Researcher: The target is an ABM domain-containing protein from Psilocybe: MSSTQFVEHVSFVASEAFLADNALFDQLKAWLDKNGEGVFLGFDVQDPTHAHAFVLWQSFEHLINASQHPDFLPGFMTPFSALVASGLTVLHIDFDGNPTTAFSAPVTELSVVTPKEGHTQEEVNAIITQFKESAAAVPGVHTPLVWGNIRKTVEYALAAGWDSVEAHLNAVTVPPVDALAGRLFGISDVVVKHITLKKV

The starting binder is a nanobody: QVQLQESGGGLVQAGGSLRLSCAASGRTFSNASFAWFRQTPGKEREFVAAINWSGSNTLYADSVKGRLTISRGNAKNTVSLQMNVLKPDDTAVYYCAAYLVEDDDSSFYWGQGTQVTVSS

Computed backbone of the complex, before any changes:
Amino acid sequence: MSSTQFVEHVSFVASEAFLADNALFDQLKAWLDKNGEGVFLGFDVQDPTHAHAFVLWQSFEHLINASQHPDFLPGFMTPFSALVASGLTVLHIDFDGNPTTAFSAPVTELSVVTPKEGHTQEEVNAIITQFKESAAAVPGVHTPLVWGNIRKTVEYALAAGWDSVEAHLNAVTVPPVDALAGRLFGISDVVVKHITLKKV
Amino acid sequence: QVQLQESGGGLVQAGGSLRLSCAASGRTFSNASFAWFRQTPGKEREFVAAINWSGSNTLYADSVKGRLTISRGNAKNTVSLQMNVLKPDDTAVYYCAAYLVEDDDSSFYWGQGTQVTVSS
Repeated sequence: MSSTQFVEHVSFVASEAFLADNALFDQLKAWLDKNGEGVFLGFDVQDPTHAHAFVLWQSFEHLINASQHPDFLPGFMTPFSALVASGLTVLHIDFDGNPTTAFSAPVTELSVVTPKEGHTQEEVNAIITQFKESAAAVPGVHTPLVWGNIRKTVEYALAAGWDSVEAHLNAVTVPPVDALAGRLFGISDVVVKHITLKKV
Repeated sequence: QVQLQESGGGLVQAGGSLRLSCAASGRTFSNASFAWFRQTPGKEREFVAAINWSGSNTLYADSVKGRLTISRGNAKNTVSLQMNVLKPDDTAVYYCAAYLVEDDDSSFYWGQGTQVTVSS
């Protein structure tokens, strides 16, 4: 059984410099390698100007300690800001297991799930548990899926690996996944992103 | 929701001065590190200056050393950029960026920018 994994998800509209030369990330990578537990970087499938980075940290406390280190300004602040044009979002997620399979797949699904008014986190968790239990029979999915709370919100994140965007979209149209998806959309708002990630 | 708001931009003659400010609003933060960047049309965004959470460490781009000074306000959520001996090459949109820490969370934020125009 895997322990929980604290993950920092960062997304943004990439700067023209970053789009032109992804090696611009290398300066930030050096700082992240020194302080974190691994980084997956890539771009949104539907919007290739939108970058996504998933940083594995040993804990939230390790992230904060790293941000207080003397090299934070030249190692993080400066090189990170050069990558970003706009639209910056940061999520802190406590996944229920190791997300590496999902992040290493040809396509990574990131789904952010918010219970609608009148519905509970327990109801949402029950549906996601059934998704996870059904996953081994689903064509094109890379098991395991990981699921976790997004800190300071009522929202949850699901990360899943797929052979392709089409494999995911097909899966939600056939039993038993179609019924589970319908139930989830009935009680929650779901925002889905597809991302092509590489470990960097 | 946290927002960064820059202020103090405007039009100034070469050799003049401006003071930019950036404030994080929406929450009180225990720690904050700030940076300033600038961008002109057709050029890449350029690092200008940064200051750490305690104010003990600063970093400047070579092109602005001795003319621009980053400093913290008494409030944890504010930063200033004093700009002296301004040159036409300093004309740009100036952006504030911040890494802000609460007791049990942290995040990075980016401002909308403020225009500085230096005329000869």

Where do they meet?

Modeller: Mostly along a helical, largely hydrophobic stretch of the target from Phe60 to Ser81. Beside it lie the target's strand residues Val90 and His92 and loop residues Leu88, Arg151 and Lys152. Numbering is sequential along each chain, without an antibody scheme. All structures and binding effects here are computed, not measured.

Researcher: The first step is S107G, in CDR3. How does it fare?

Modeller: Computed binding goes up, making this the current lead. Both serine and glycine only graze target Val90. Elsewhere, binder Asn31 gains a hydrogen bond to target Ser67, binder Tyr99 meets target Met77, and the salt bridge to target Lys152 passes from binder Asp104 to Asp103. Glycine's flexibility may let the loop settle differently.

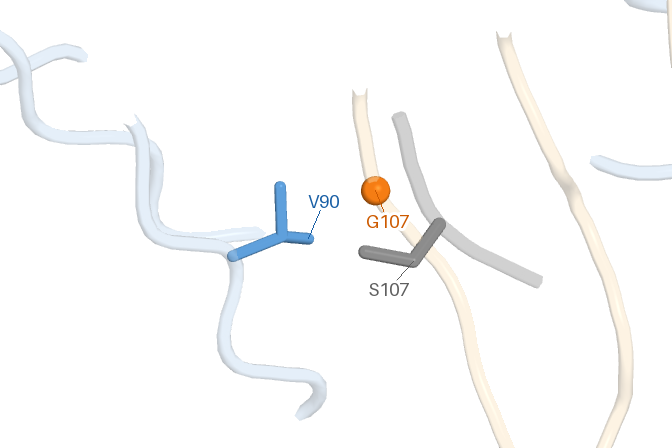
S107G beside target Val90, with the old side chain gray, the new orange and target residues blue. Dashes in these pictures mark polar contacts in a single prediction; a bond that most other predictions lack is treated as absent in the text.

Researcher: What about L59I, in CDR2?

Modeller: It ranks lower than the current lead. Isoleucine rests against target Leu73 and Pro74 as leucine does, and binder Asn57 even gains a hydrogen bond to the backbone of target Pro70. The contacts don't explain the loss.

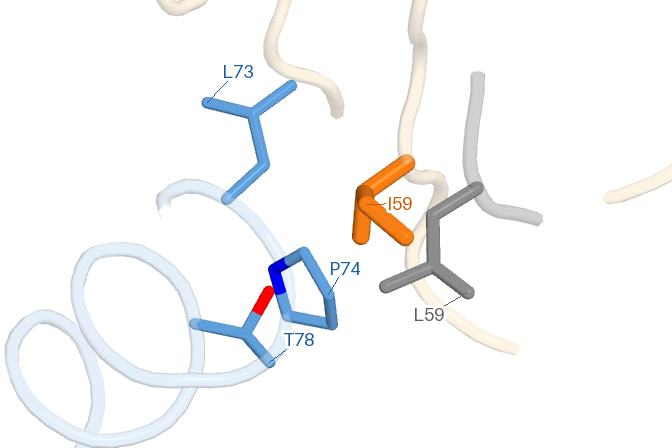
L59I with target Leu73, Pro74 and Thr78.

Researcher: And W53N, in the same loop?

Modeller: The calculation strongly disfavors it. Tryptophan lies against target Gln68, whereas the asparagine variant cannot be placed reliably. A small amide probably cannot replace that broad ring surface.

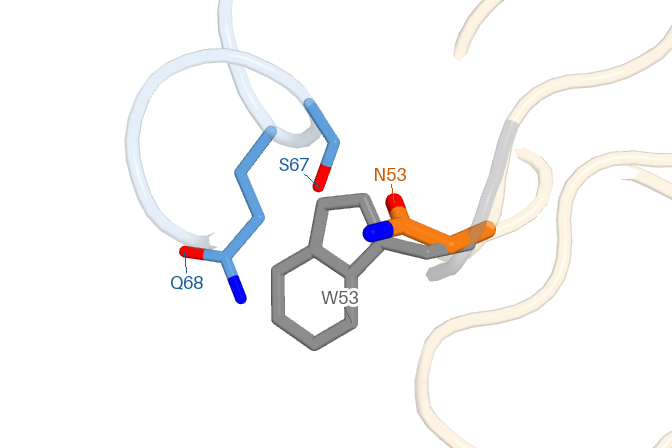
W53N with target Ser67 and Gln68.

Researcher: What does F34E do in CDR1?

Modeller: Computed binding goes down. Either residue has only marginal contact with target Met77, so the cost may come from putting a charge where phenylalanine supports the nanobody's own fold.

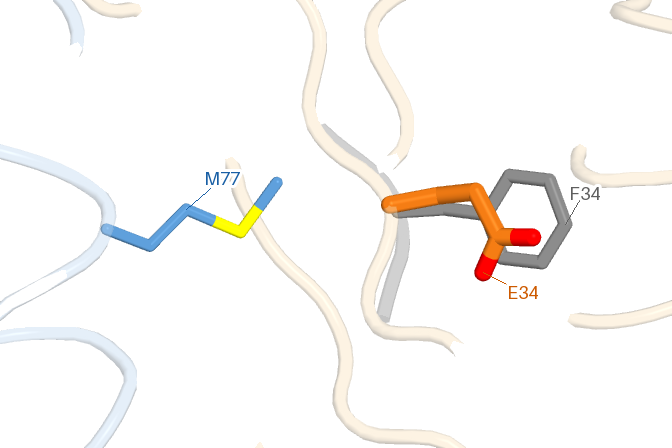
F34E near target Met77.

Researcher: How does E102D, in CDR3, compare?

Modeller: It scores below the current lead. Glutamate brushes target Phe60, and the shorter aspartate brushes Ile64 as well. The damage may be indirect: binder Asn31 loses its hydrogen bond to target Serine 67, and binder Ser33 comes away from target Met77.

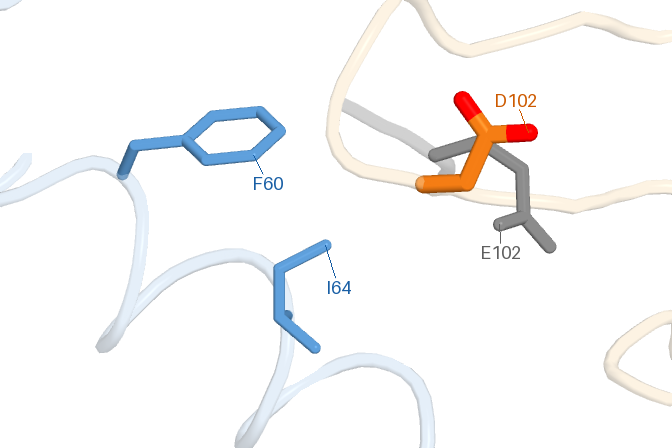
E102D with target Phe60 and Ile64.

Researcher: Back in CDR2, what about L59N?

Modeller: That is a predicted loss. Asparagine hardly reaches target Leu73 and Pro74, the nonpolar patch that leucine covers. Since isoleucine also ranks lower, leucine's shape may matter along with its hydrophobicity.

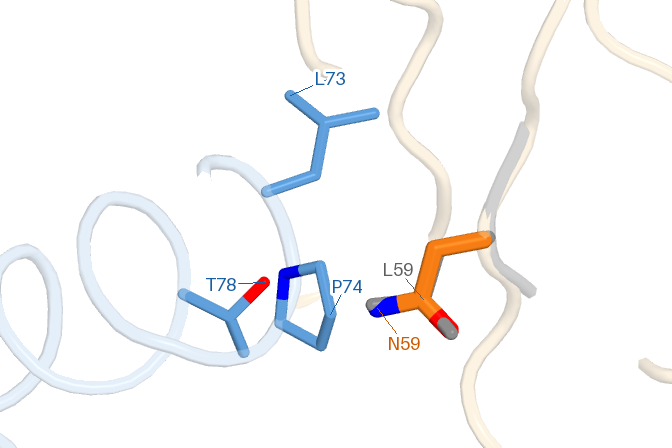
L59N with target Leu73, Pro74 and Thr78.

Researcher: And the CDR1 substitution A35Y?

Modeller: It ranks far lower. Alanine just reaches target Met77, and tyrosine leaves the binding arrangement uncertain. There may be no room for a ring.

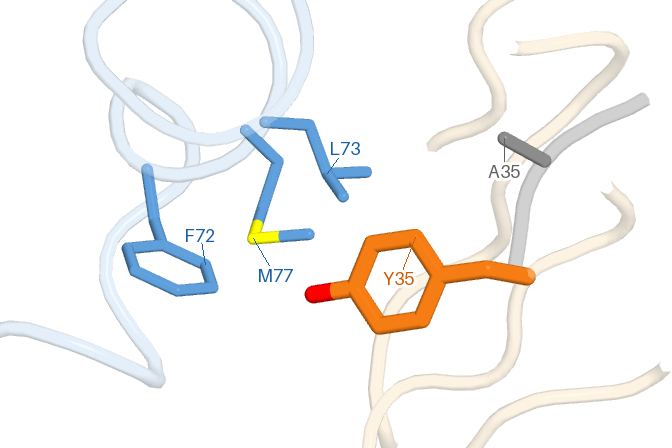
A35Y with target Phe72, Leu73 and Met77.

Researcher: What happens with N52R, in CDR2?

Modeller: Computed binding drops sharply. Asparagine sits against target Leu73, while arginine yields no dependable complex. A long, charged side chain plausibly fits poorly beside that leucine.

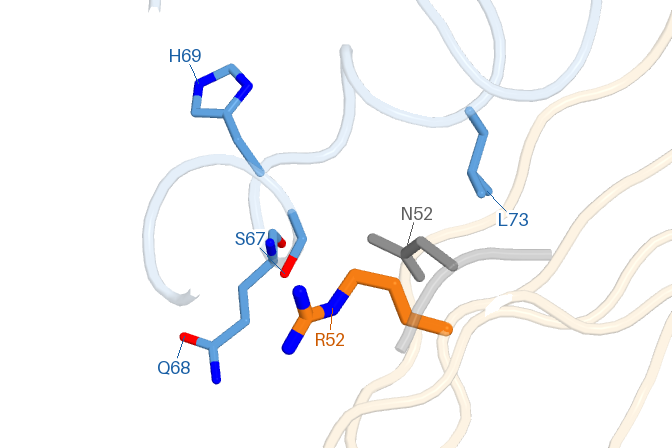
N52R with target Ser67, Gln68, His69 and Leu73.

Researcher: How about S33D+N52R+V101F, spanning all three CDRs?

Modeller: The combination is heavily disfavored. In the current lead, binder Ser33 contacts target Phe72 and Met77, binder Asn52 meets target Leu73, and binder Val101 nestles among target Phe60, Leu63, Ile64 and Ser67. The variant has no trustworthy placement. N52R alone is already a large predicted loss, so the other substitutions cannot be judged.

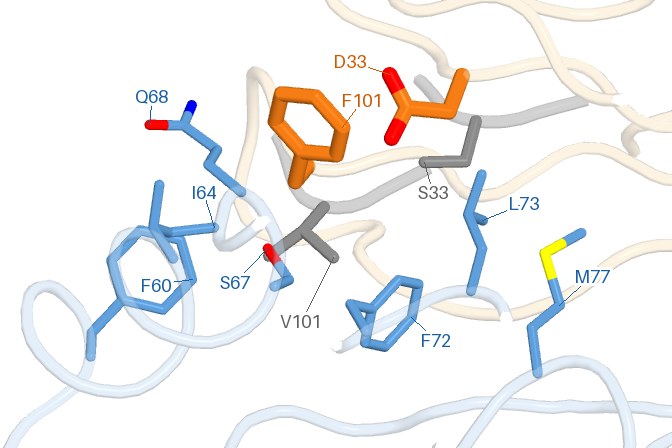
V101F and S33D with target Phe60, Ile64, Ser67, Gln68, Phe72, Leu73 and Met77.

Researcher: What does D104G do in CDR3?

Modeller: It brings a large predicted gain and joins S107G in the current lead. Aspartate only skims target Lys152, whereas glycine's backbone hydrogen-bonds to target His92. Binder Asn31 also picks up target Ile64. Backbone freedom may permit a better fit, even though binder Asp103 loses its salt bridge to target Lys152 and binder Phe108 leaves target Met77.

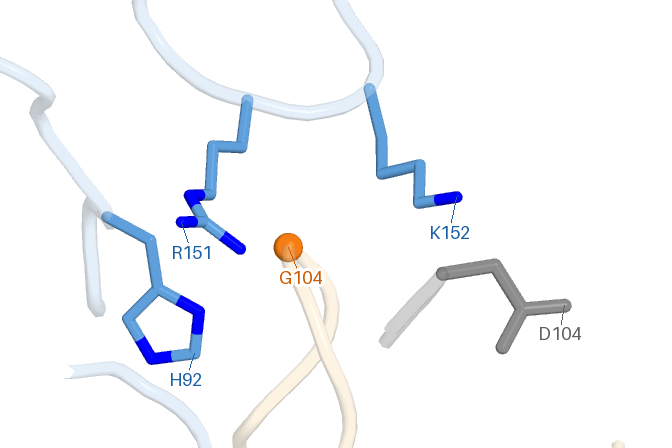
D104G, with the old binder laid onto the new pose, near target His92, Arg151 and Lys152.

Researcher: And F34I+A35L+F108Y, across CDR1 and CDR3?

Modeller: That scores far below the current lead. Binder position 34 loses its faint contact with target Met77, while Leu35 presses on that methionine more than alanine does. Binder Tyr108 keeps target Leu88 but trades Phe80 and Ser81 for Met77. Binder Leu59 gains target Thr78, yet binder Ser33 loses target Phe72 and Met77, and binder Trp53 loses its hydrogen bond to the target's Gln68 backbone. Crowding around the methionine is possible, though no single substitution can be blamed.

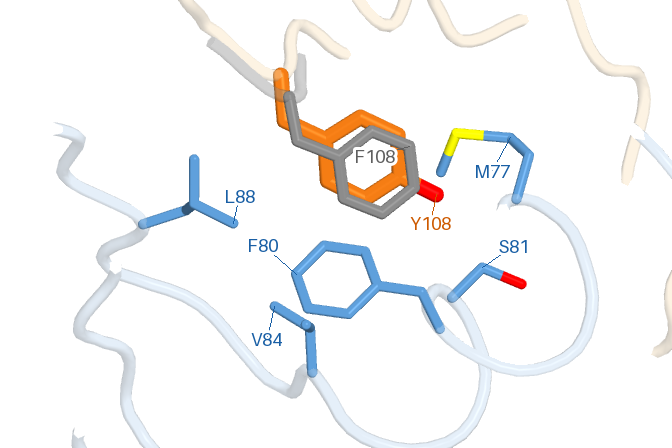
F108Y with target Met77, Phe80, Ser81, Val84 and Leu88.

Researcher: What about D103E+G104D+F108W, all in CDR3?

Modeller: The calculation favors this step, and it becomes the current lead. Binder Glu103 keeps aspartate's contacts with target Phe60 and Lys152 and its salt bridge to Arg151. It adds packing against target Arg151, a salt bridge to Lys152 and a backbone hydrogen bond to His92. The restored binder Asp104 gives up glycine's bond to that histidine and leans on target Lys152. Binder Trp108 covers target Met77 as well as Phe80, Ser81 and Leu88, while binder Asn31 loses target Ile64.

A longer acid and a broader ring plausibly suit these basic and hydrophobic patches, and may make the glycine unnecessary, but their contributions aren't separated.

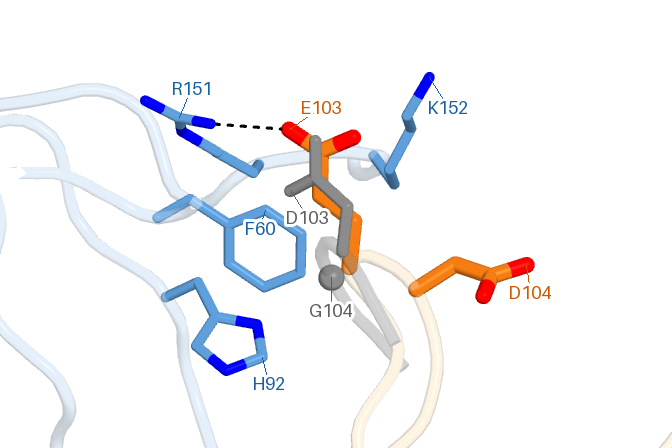
D103E and G104D with target Phe60, His92, Arg151 and Lys152.

Researcher: How does N31A+N57K+Y99F fare, with one substitution per CDR?

Modeller: Computed binding falls steeply. Binder Ala31 loses asparagine's hydrogen bonds to target Ser67 and Gln68. Binder Lys57 extends from target Pro70 onto Leu73 and Pro74, and binder Phe99 adds target Met77 to Phe72, Phe76 and Phe80. Meanwhile, binder Ser33 and Leu59 lose target Phe72 and Leu73, respectively. The added packing apparently fails to compensate, though the individual effects are unknown.

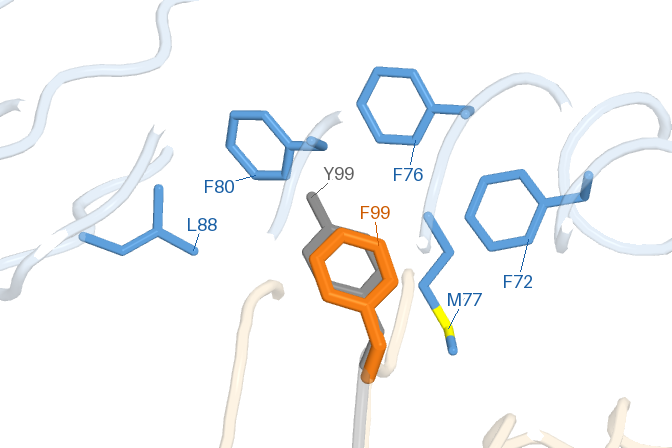
Y99F with target Phe72, Phe76, Met77, Phe80 and Leu88.

Researcher: And V101K, in CDR3?

Modeller: It ranks lower. Lysine retains valine's contacts with target Leu63 and Ser67 and forms a salt bridge with target Glu8. However, binder Asn31 loses its hydrogen bond to target Ser67, and binder Ser33 leaves target Phe72. The new charge pair may not repay the disturbance to CDR1.

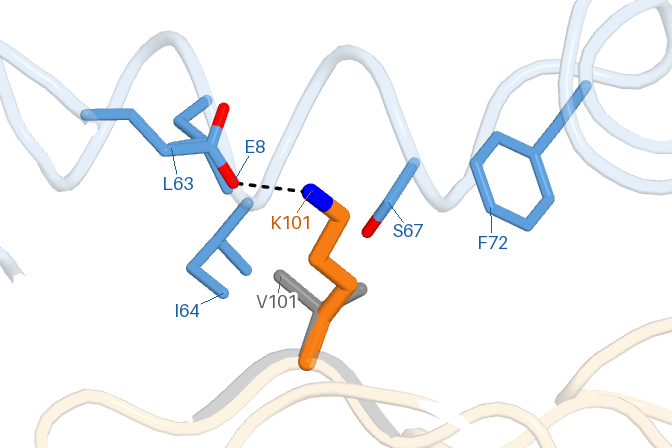
V101K with target Glu8, Leu63, Ile64, Ser67 and Phe72.

Researcher: What does G107M do in that loop?

Modeller: It gives a large predicted loss. Glycine lightly touches target Leu88 and Val90, and methionine only the leucine. Binder Glu102 gains a backbone hydrogen bond to target His92, but binder Asn31 loses its bond to target Ser67 and its packing on Gln68. With serine also ranking below glycine, the loop may sit best without a side chain here.

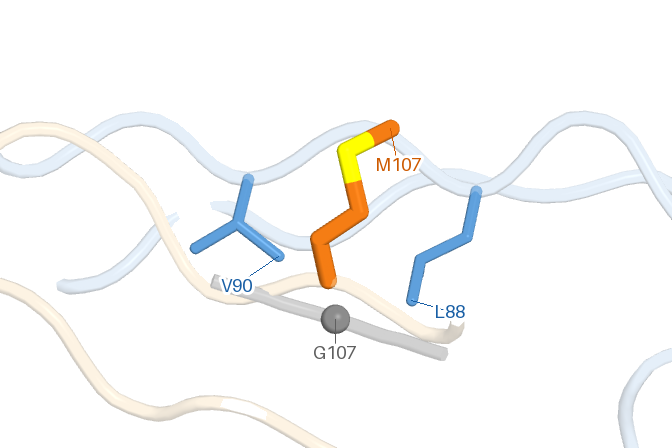
G107M with target Leu88 and Val90.

Researcher: And N52I, in CDR2?

Modeller: It is strongly disfavored by the calculation. Asparagine contacts target Leu73, but the isoleucine variant finds no convincing position on the target. Since arginine behaves similarly, asparagine's compact, polar shape may help organize CDR2.

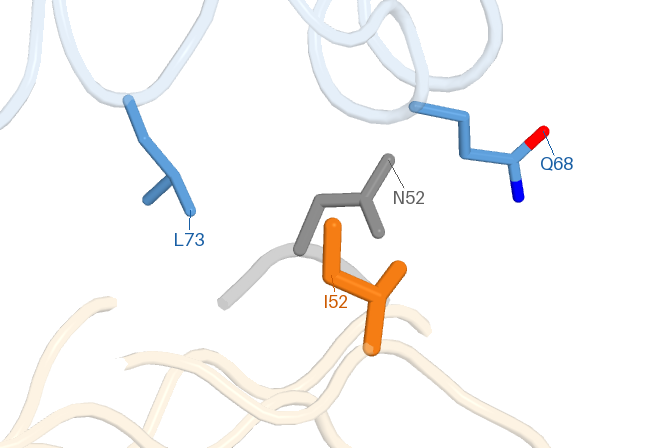
N52I with target Gln68 and Leu73.

Researcher: Which design ranks highest overall?

Modeller: The one carrying D103E+S107G+F108W, with position 104 back to aspartate. Its computed binding is far above the start's, and its interface is predicted with confidence: QVQLQESGGGLVQAGGSLRLSCAASGRTFSNASFAWFRQTPGKEREFVAAINWSGSNTLYADSVKGRLTISRGNAKNTVSLQMNVLKPDDTAVYYCAAYLVEEDDSGWYWGQGTQVTVSS

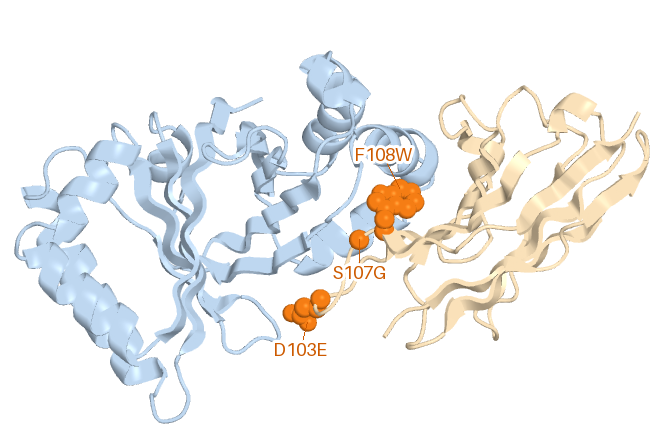
The whole final complex, target pale blue and binder pale orange, with side chains that differ from the start as orange spheres.

Researcher: What does this target want from a binder?

Modeller: The predictions favor aromatic cover for its hydrophobic face: binder Tyr99 on target Phe72, Phe76 and Phe80, and binder Trp108 on target Met77, Phe80 and Leu88. They also favor an acid at binder position 103 facing target Arg151 and Lys152, and a CDR3 backbone hydrogen bond to target His92. The evidence for those side chains comes only from combined substitutions.

Single substitutions in the binder support flexible Gly107, compact Asn52 against target Leu73, broad Trp53 against target Gln68, Leu59 over target Leu73 and Pro74, and small, nonpolar Val101 by target Leu63. The predictions argue against bulk at binder positions 35 and 107, an acid at 34, lysine at 101 and shortening Glu102. They also tend to favor preserving binder Asn31's hydrogen bonds to target Ser67 and Gln68, and binder Ser33's fit against target Phe72 and Met77, over gaining contacts elsewhere at their expense.